The most distinctive feature of this site is a tryptophan, set among greasy helix residues and bordered by charged ones. It belongs to a bacterial RNA polymerase sigma-70 factor, a protein that helps the polymerase recognise promoters. The binder is a nanobody, a single antibody domain that reaches its target mainly through three loops, CDR1, CDR2 and CDR3. No laboratory measurement supports what follows: the structures and the binding outcomes alike are computed.

Target: MNKQITFIDIVKRHRGILYKVITMYCTNDDDKKDLEQEILIQIWKSLSSYNDSYAITTWLYRISMNVAISHYRKTFKKKVTLYD

Starting binder, the first baseline: QVQLVESGGGLVQAGGSLRLACIASGRIFSRYAMAWFRQAPGKEREFVAAITSNGSNRYYGESVKGRFTISRDNAKNTVYLQMNRLKPEDTAVYFCAAFVRLLGTESQIHPEIFWGQGTQVTVSS

Predicted complex (target, then binder):
């Protein structure tokens, strides 16, 4: 599988899922840009391990949610730490 | 449109260190997430490391985690890969890659991945 062509095609075809997850966890534009890059990097890193036993949309949702939750927790911790 | 040029590859003994650089030209580098991939003969291109555009998050493949460090200098339009404790298994052509936002609303931003031509790293036992 050509990973570059497949990655871009998957992201374009399913961008609605990714956008929905991003907007669910981020409110400002700079944070959305950061989360977008993190999600895209993780999809790109993980693409070689994808197999047809799962729907691509389920796989994308799982990656996107895991990244978004981790990002949210780090952002929340930074705010709490500043007031220690 | 971004042109990427890798440098710093070469021959090094096992246990040694090497620092790769990738210089970007063209559009504003500070908008791009950057990555390193590698490809050994007869193998598929493997993810090595990635860094977000502002440098706030860094990601590594399992085989290089703890040994390699990705960094960037946005003033110099350069991304680096510091490779420590090199092993013969790290022998490959190393490629720099870049992408900008693929999900944004800006129609002028072309959702594309840019690749460099690669630099050879050879680790002798």
């Amino acid at each position: 599988m050509n990973k570059q062509i497949t990655f871009i095609d998957i992201v374009k075809r399913h961008r609605g899922i990714l956008y929905k997850v991003i907007t669910m966890y981020c409110t400002n534009d700079d944070d959305k840009k950061d989360l977008e890059q993190e999600i895209l990097i993780q999809i790109w890193k993980s693409l070689s391990s994808y197999n047809d036993s799962y729907a691509i949309t389920t796989w994308l949702y799982r990656i996107s949610m895991n990244v978004a939750i981790s990002h949210y927790r780090k952002t929340f911790k930074k705010k709490v730490t500043l007031y220690d | 449109q971004v042109q990427l040029v890798e440098s710093g590859g070469g021959l090094v003994q096992a246990g040694g260190s090497l620092r790769l650089a990738c210089i970007a030209s063209g559009r504003i580098f500070s908008r791009y997430a950057m990555a390193w991939f590698r490809q050994a003969p007869g193998k598929e291109r493997e993810f090595v490391a990635a860094i977000t555009s502002n440098g706030s998050n860094r990601y590594y493949g399992e085989s290089v985690k703890g040994r390699f460090t990705i960094s960037r200098d946005n003033a110099k339009n350069t991304v680096y890969l510091q490779m420590n404790r090199l092993k013969p298994e790290d022998t490959a052509v190393y490629f720099c890659a870049a992408f900008v936002r693929l999900l944004g609303t800006e129609s002028q931003i072309h959702p594309e991945i840019f690749w460099g031509q690669g630099t050879q790293v050879t680790v002798s036992s």

Residues are numbered sequentially along each chain, not by an antibody scheme. The tryptophan is the target's Trp44. In the starting model, binder residues Ala35, Phe37, Ala97, Phe99, Ile113 and Trp115 all pack against it. Around this core, the binder's polar and charged side chains meet target residues such as Asp34, Glu36, Gln37 and Glu38. Each mutant below carries two substitutions and is compared with the baseline of the moment.

## S53Q and R101Y

In CDR2, the binder's Ser53 hydrogen-bonds to the target's Gln37 through both backbone and side chain. In CDR3, Arg101 forms a salt bridge with Glu36, although the target's Lys33 lies close by. The mutant combines S53Q with R101Y.

Predicted binding to the target, given S53Q and R101Y, drops. The baseline stands. Gln53 keeps both hydrogen bonds and adds packing on Lys33 and Gln37, while Tyr101 only packs on Glu36. A likely reason is the lost salt bridge, since tyrosine carries no positive charge.

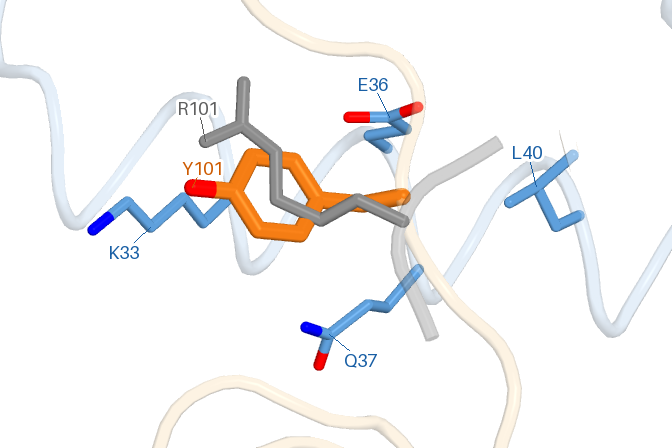
Close-up of R101Y, with the old side chain in gray, the new one in orange and target residues Lys33, Glu36, Gln37 and Leu40 in blue. In every panel, a dashed line is a polar contact in that particular model; a bond that most other predictions lack is treated as absent in the text.

## S56R and I113V

Ser56, in CDR2, has no steady contact with the target. Ile113, late in CDR3, packs on the target's Phe7, Ile8, Trp44 and Gln4, and its backbone hydrogen-bonds to Gln4. The substitutions are S56R and I113V.

The paired change is predicted to be neutral for binding, and the baseline is kept. Arg56 still finds no steady partner. Val113 loses Gln4 but holds Phe7, Ile8 and Trp44, perhaps because valine, though slightly smaller, is still greasy.

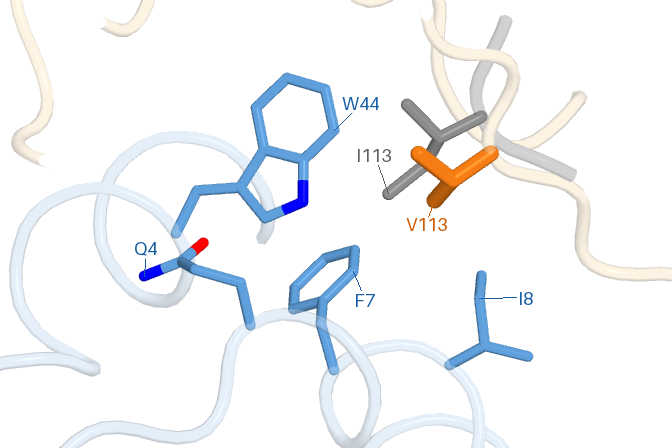
Close-up of I113V beside target residues Gln4, Phe7, Ile8 and Trp44.

## R31Y and A50E

Arg31, in CDR1, makes only marginal contact with the target's Gln37. Ala50, at the start of CDR2, packs on Ile41. This mutant introduces R31Y and A50E.

By the model's reckoning, it is a far weaker binder than the baseline, which remains in place. The modelled complex is too uncertain for new contacts to be read from it. One plausible cause is A50E, which puts a negative charge where a small, nonpolar side chain met Ile41, but the pair does not separate the two effects.

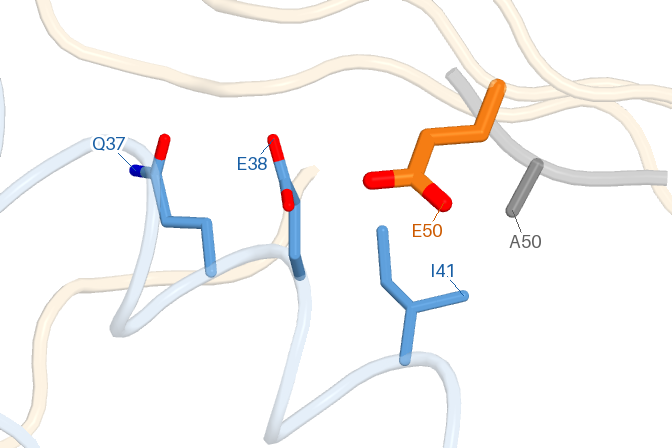
Close-up of A50E beside target residues Gln37, Glu38 and Ile41.

## R101H and I113G

Two positions return with new replacements: R101H at the residue bridging to Glu36, and I113G at the one packed among Phe7, Ile8 and Trp44.

Swap in both and the binder is predicted to end up weaker, so neither is carried forward. His101 keeps a hydrogen bond and packing with Glu36, but the salt bridge is gone. Gly113 has no steady target contact, which is unsurprising for a residue with no side chain to fill the space. Either loss could contribute.

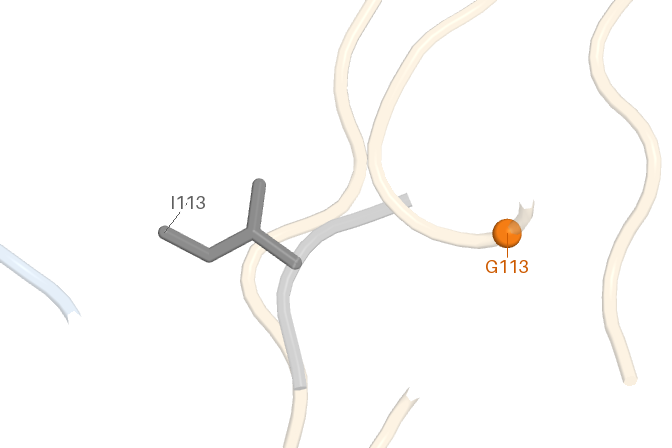
Close-up of I113G, with the old binder laid onto the new pose; no target residue is close enough to be drawn.

## N54V and I113A

Asn54, in CDR2, hydrogen-bonds to the target's Asp34. N54V replaces it with a greasy side chain, while I113A trims the isoleucine beside Trp44 to a single methyl group.

Annotation for N54V with I113A: probably a worse binder, as predicted. The baseline stays. The model does not settle on a dependable arrangement, so the new contacts are unknown. The likely costs are a lost polar partner for Asp34 and a smaller greasy surface at 113, in unknown proportion.

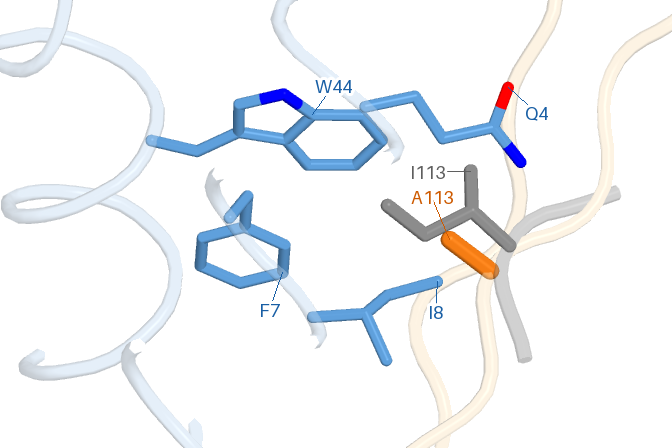
Close-up of I113A beside target residues Gln4, Phe7, Ile8 and Trp44.

## S53Y and Y59H

Ser53 holds Gln37 with its backbone and side chain. Tyr59, at the end of CDR2, hydrogen-bonds to the target's Glu38 and packs on Glu38 and Ile41. The substitutions are S53Y and Y59H.

Predicted binding with S53Y and Y59H drops, and the baseline is unchanged. Tyr53 retains only the backbone hydrogen bond to Gln37, and His59 just grazes Glu38. Histidine's smaller, more polar ring may be a poor substitute for tyrosine against Ile41, though S53Y could share the blame.

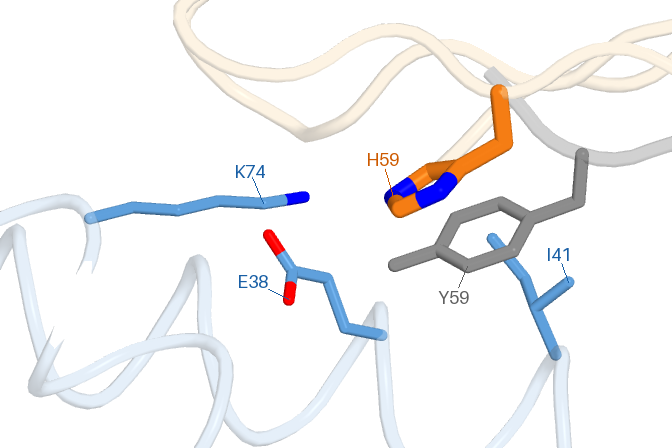
Close-up of Y59H beside target residues Glu38, Ile41 and Lys74.

## L103R and I113L

Leu103, in CDR3, packs on the target's Arg15, Leu18 and Glu36, and its backbone hydrogen-bonds to Glu36. L103R replaces it, while I113L exchanges one greasy side chain for another of equal size.

The change is predicted to be neutral for binding, so the baseline continues. Leu113 still packs on Gln4, Ile8 and Trp44, as its size and greasiness would allow. Arg103 loses its old contacts and only brushes Lys33, a residue of like charge. The contacts do not explain why that loss carries no predicted penalty.

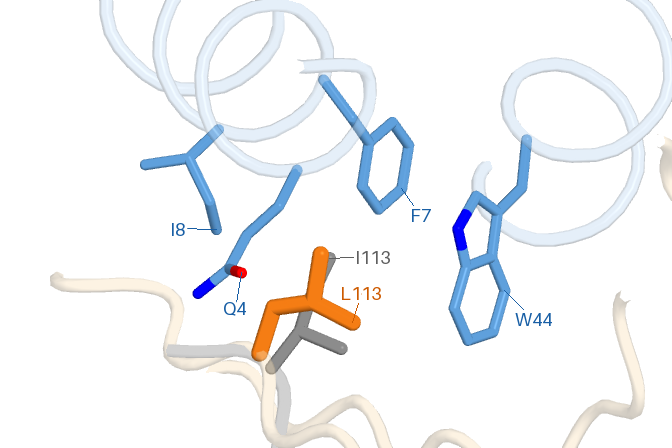
Close-up of I113L beside target residues Gln4, Phe7, Ile8 and Trp44.

## N57H and L103H

Asn57, in CDR2, hydrogen-bonds to the target's Glu38 and Lys74. It becomes histidine in N57H, and Leu103 does the same in L103H.

By the model's reckoning, this mutant is as good a binder as the baseline, which is retained. His57 keeps its hydrogen bond to Glu38 but loses the one to Lys74, and His103 has no steady target contact. Small gains elsewhere, with Ala33 reaching Ile41 and Pro111 reaching Val11, may offset these losses.

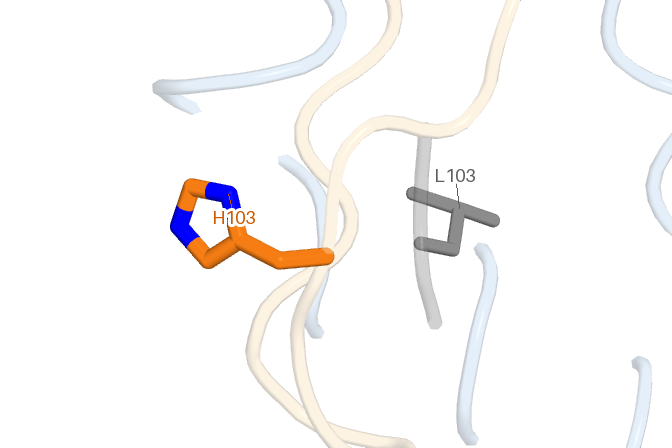
Close-up of L103H, with the old binder laid onto the new pose; no target residue is close enough to be drawn.

## A35Y and L103Y

Ala35, in CDR1, packs its small side chain on Trp44. A35Y places a large aromatic ring there, and L103Y places another at the position facing Arg15, Leu18 and Glu36.

Swap in both tyrosines and the binder is predicted to end up weaker; the baseline holds. The modelled pose is too unsure to give new contacts. Tyrosine is much bulkier than alanine, so crowding near Trp44 is a reasonable suspicion, but L103Y cannot be cleared.

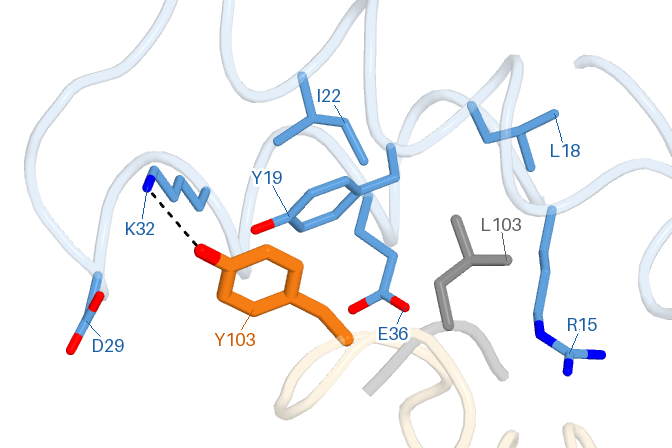
Close-up of L103Y beside target residues Arg15, Leu18, Tyr19, Ile22, Asp29, Lys32 and Glu36.

## L102H and E112Y

Leu102, in CDR3, packs on the target's Phe7 and Leu40, and its backbone hydrogen-bonds to Glu36. Glu112 has only a glancing contact with Ile8. The substitutions are L102H and E112Y.

Annotation for L102H with E112Y: probably a worse binder, as predicted. Neither is kept. His102 makes only slight contact with Glu36, Tyr112 has no steady contact, and nearby Pro111 loses Lys12. A polar ring in place of greasy leucine is the likelier problem.

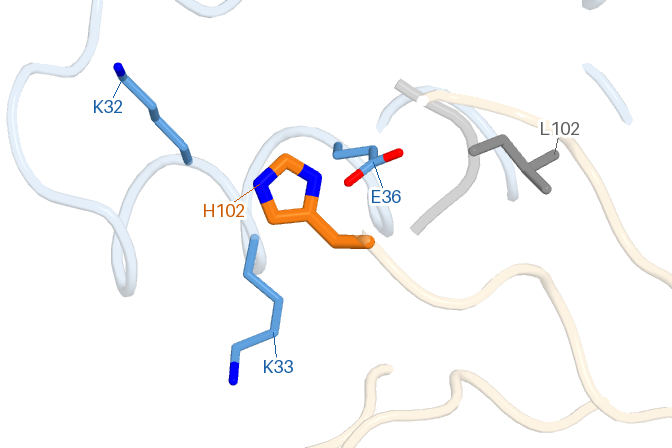
Close-up of L102H, with the old binder laid onto the new pose, beside target residues Lys32, Lys33 and Glu36.

## A97W and L103E

Ala97, at the start of CDR3, packs on Trp44. A97W enlarges it greatly, while L103E puts a negative charge at the position whose neighbours include Glu36.

Predicted binding with A97W and L103E drops, leaving the baseline as it was. Trp97 still packs on Trp44, but Glu103 has no steady contact and the whole pose shifts. Ala35 loses Trp44 and Phe99 loses Ile41, while Asn57 turns to Asp34. Repulsion between Glu103 and Glu36 may contribute, as may the bulk of Trp97.

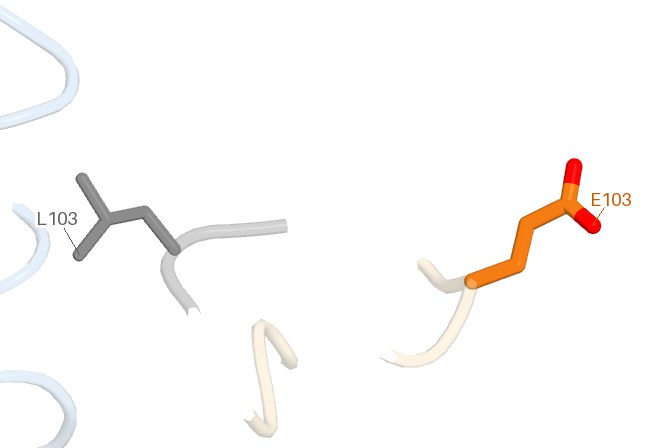
Close-up of L103E, with the old binder laid onto the new pose; no target residue is close enough to be drawn.

## N57S and F99L

Asn57 contacts Glu38 and Lys74. Phe99, in CDR3, packs on the target's Leu40, Ile41 and Trp44. The substitutions are N57S and F99L.

The change is predicted to help binding, and both substitutions enter the new baseline. Ser57 keeps its hydrogen bond to Glu38 without the one to Lys74. Leu99 trades Ile41 for Phe7 while holding Leu40 and Trp44. Leucine's greasy side chain evidently still suits this pocket in the model, but the gain cannot be assigned to either substitution.

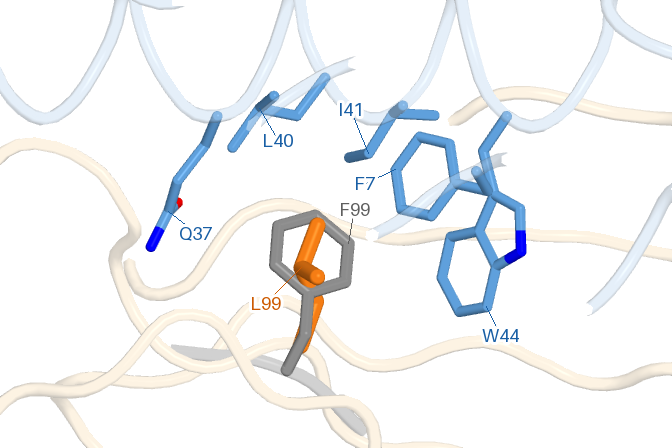
Close-up of F99L beside target residues Phe7, Gln37, Leu40, Ile41 and Trp44.

## A35D and L103W

In the new baseline, Ala35 still packs on Trp44, and Leu103 packs on Arg15 and Glu36 with its backbone hydrogen bond to Glu36 intact. The mutant brings in A35D and L103W.

By the model's reckoning, it is a far weaker binder than the baseline, which is not replaced. No trustworthy set of new contacts emerges. A negative charge against the greasy face of Trp44 is a likely fault, though the large ring at 103 may also matter.

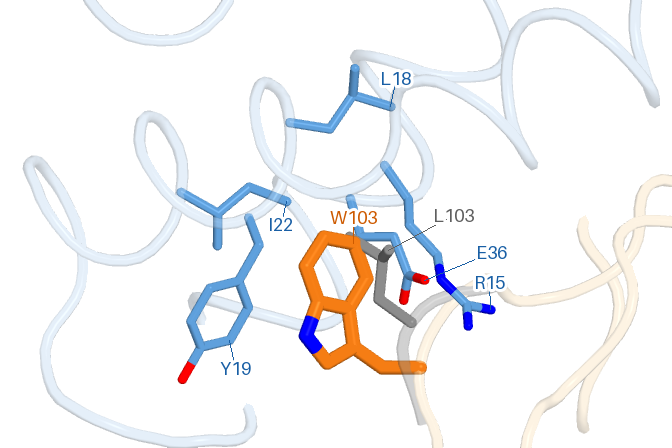
Close-up of L103W beside target residues Arg15, Leu18, Tyr19, Ile22 and Glu36.

## L103F and G104P

L103F puts a phenylalanine at the position packed on Arg15 and Glu36. Beside it, Gly104 has no steady target contact and becomes proline in G104P.

Swap in both and the binder is predicted to bind just like the baseline, which is kept. Phe103 packs on Tyr19, Ile22 and Glu36 and preserves the backbone hydrogen bond, but gives up Arg15. Pro104 touches nothing steadily. The new greasy contacts may simply balance what is lost.

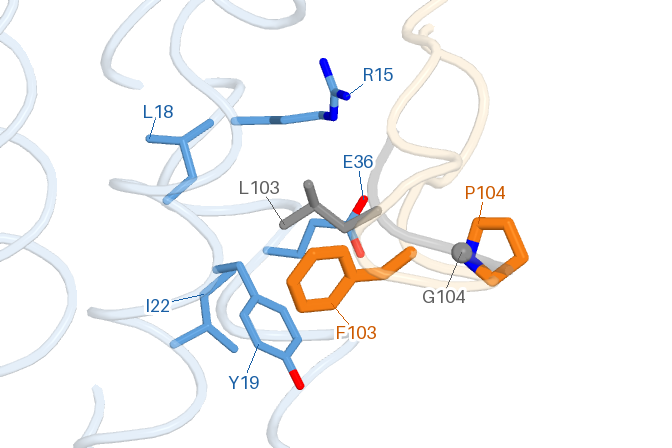
Close-up of L103F and G104P beside target residues Arg15, Leu18, Tyr19, Ile22 and Glu36.

## V100S and L103F

L103F appears again, now with V100S instead of the proline. Val100, in CDR3, has no steady contact with the target.

Annotation for V100S with L103F: probably a better binder, as predicted. Both substitutions join the baseline. Ser100 remains without a steady contact. Phe103 now packs on Arg15, Leu18, Tyr19, Ile22 and Glu36, and keeps its backbone hydrogen bond. Its broad aromatic surface probably helps, but the previous mutant shows that phenylalanine here does not guarantee a predicted gain.

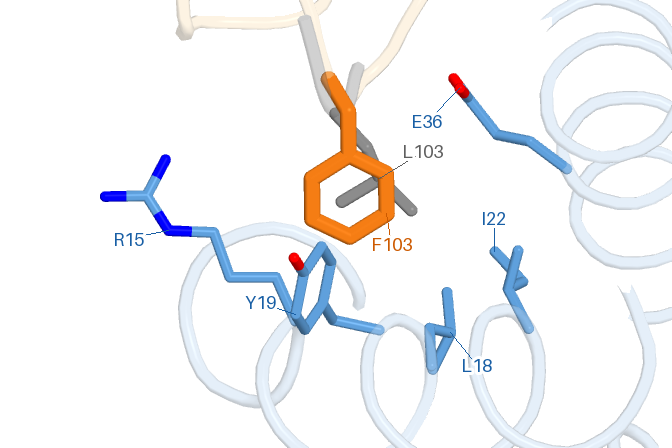
Close-up of L103F beside target residues Arg15, Leu18, Tyr19, Ile22 and Glu36.

## R31S and N54R

In the current baseline, Arg31 hydrogen-bonds to Gln37 through its backbone, and Asn54 hydrogen-bonds to Asp34. The substitutions are R31S and N54R.

Predicted binding with R31S and N54R rises, and both are carried forward. Ser31 keeps the backbone hydrogen bond, which does not depend on the arginine side chain. Arg54 forms salt bridges with Asp30 and Asp34. Opposite charges make N54R the likelier source of the gain, though the two are not tested apart.

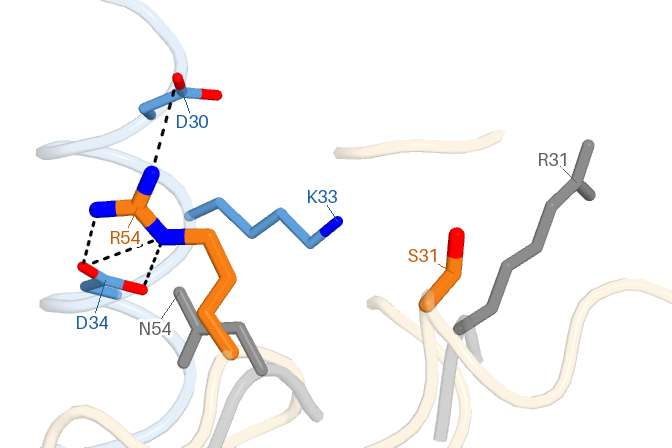
Close-up of N54R and R31S beside target residues Asp30, Lys33 and Asp34.

## S53Y and S57I

Ser53 still holds Gln37 by backbone and side chain, and Ser57 hydrogen-bonds to Glu38. S53Y is paired here with S57I.

The change is predicted to hurt binding badly, and the baseline is untouched. Tyr53 packs on Lys33, Asp34 and Gln37 but loses its side-chain hydrogen bond. Ile57 packs on Glu38 without hydrogen-bonding to it, as expected of a greasy side chain beside an acid. Tyr59 gains a hydrogen bond to Glu38, so the contacts do not fully account for so large a fall.

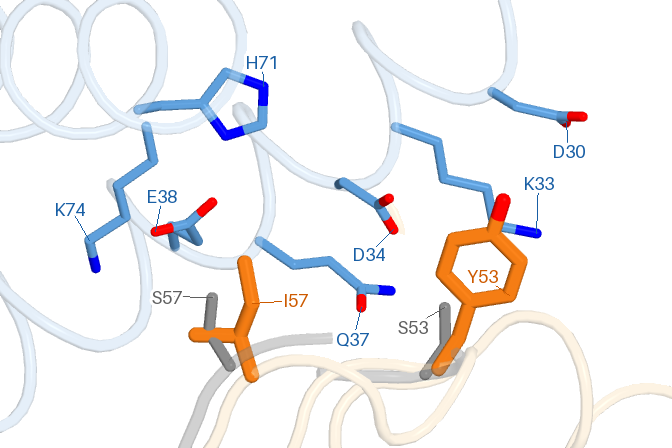
Close-up of S53Y and S57I beside target residues Asp30, Lys33, Asp34, Gln37, Glu38, His71 and Lys74.

## P111L and I113V

Pro111, in CDR3, packs on the target's Ile8 and Lys12, and Ile113 packs on Phe7, Ile8 and Trp44. The substitutions are P111L and I113V.

By the model's reckoning, this mutant is as good a binder as the baseline, which therefore stays. Leu111 exchanges Lys12 for Val11, and Val113 keeps all three of its partners. Greasy side chains replace greasy side chains, which fits the level result.

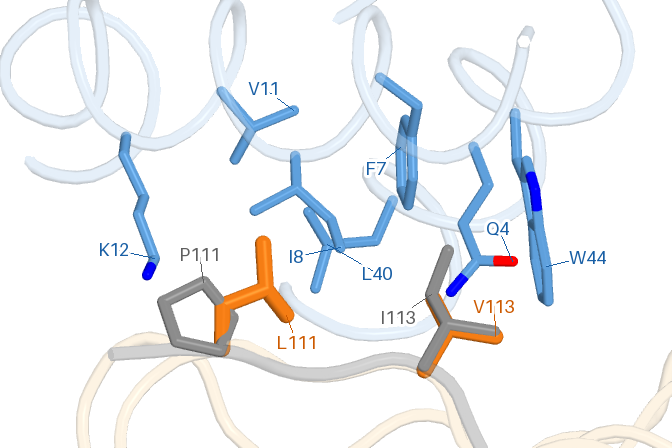
Close-up of I113V and P111L beside target residues Phe7, Ile8, Val11, Lys12, Leu40 and Trp44.

## What this target wants from a binder

The best design overall is the last baseline, carrying R31S, N54R, N57S, F99L, V100S and L103F. It is predicted to bind far better than the starting nanobody.

Final binder: QVQLVESGGGLVQAGGSLRLACIASGRIFSSYAMAWFRQAPGKEREFVAAITSRGSSRYYGESVKGRFTISRDNAKNTVYLQMNRLKPEDTAVYFCAALSRLFGTESQIHPEIFWGQGTQVTVSS

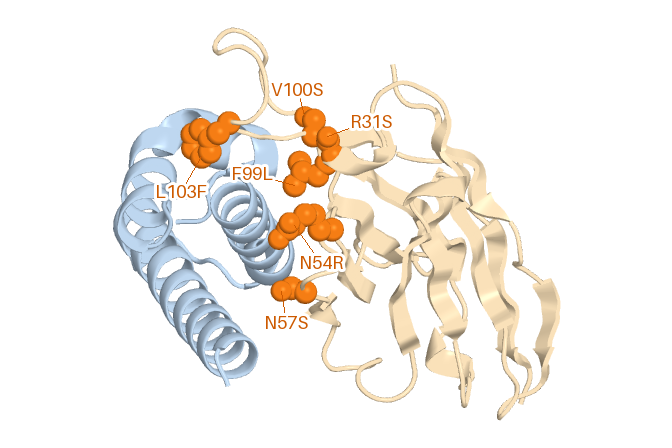
The whole final complex, with the target in pale blue, the binder in pale orange and the side chains that differ from the start as orange spheres.

The predictions favor a greasy core around the target's Trp44. Binder position 113 appears to need a medium-sized greasy side chain: isoleucine, valine and leucine hold level, while glycine and alanine appear only in weaker mutants. Leucine serves well at 99 and is best left at 102. Positions 35 and 50 seem to call for small, nonpolar alanine; bulk or charge at 35, and charge at 50, accompany predicted losses.

Around that core, the target's acids reward matching partners. Arginine at 54 can reach Asp30 and Asp34, and arginine at 101 can pair with Glu36; both replacements tried at 101 accompany weaker predicted binding. Serine is the safest choice at 53. At 57, a side chain able to hydrogen-bond with Glu38 looks preferable to a greasy one.

Position 103 carries the subtlest lesson. Phenylalanine reaches a greasy patch around Leu18, Tyr19 and Ile22, yet it accompanies a gain in one pairing and a level result in another. Arginine and histidine are tolerated, while tyrosine, tryptophan and glutamate appear only in weaker mutants. Because every mutant carries two substitutions, these are preferences to test one at a time, not settled rules.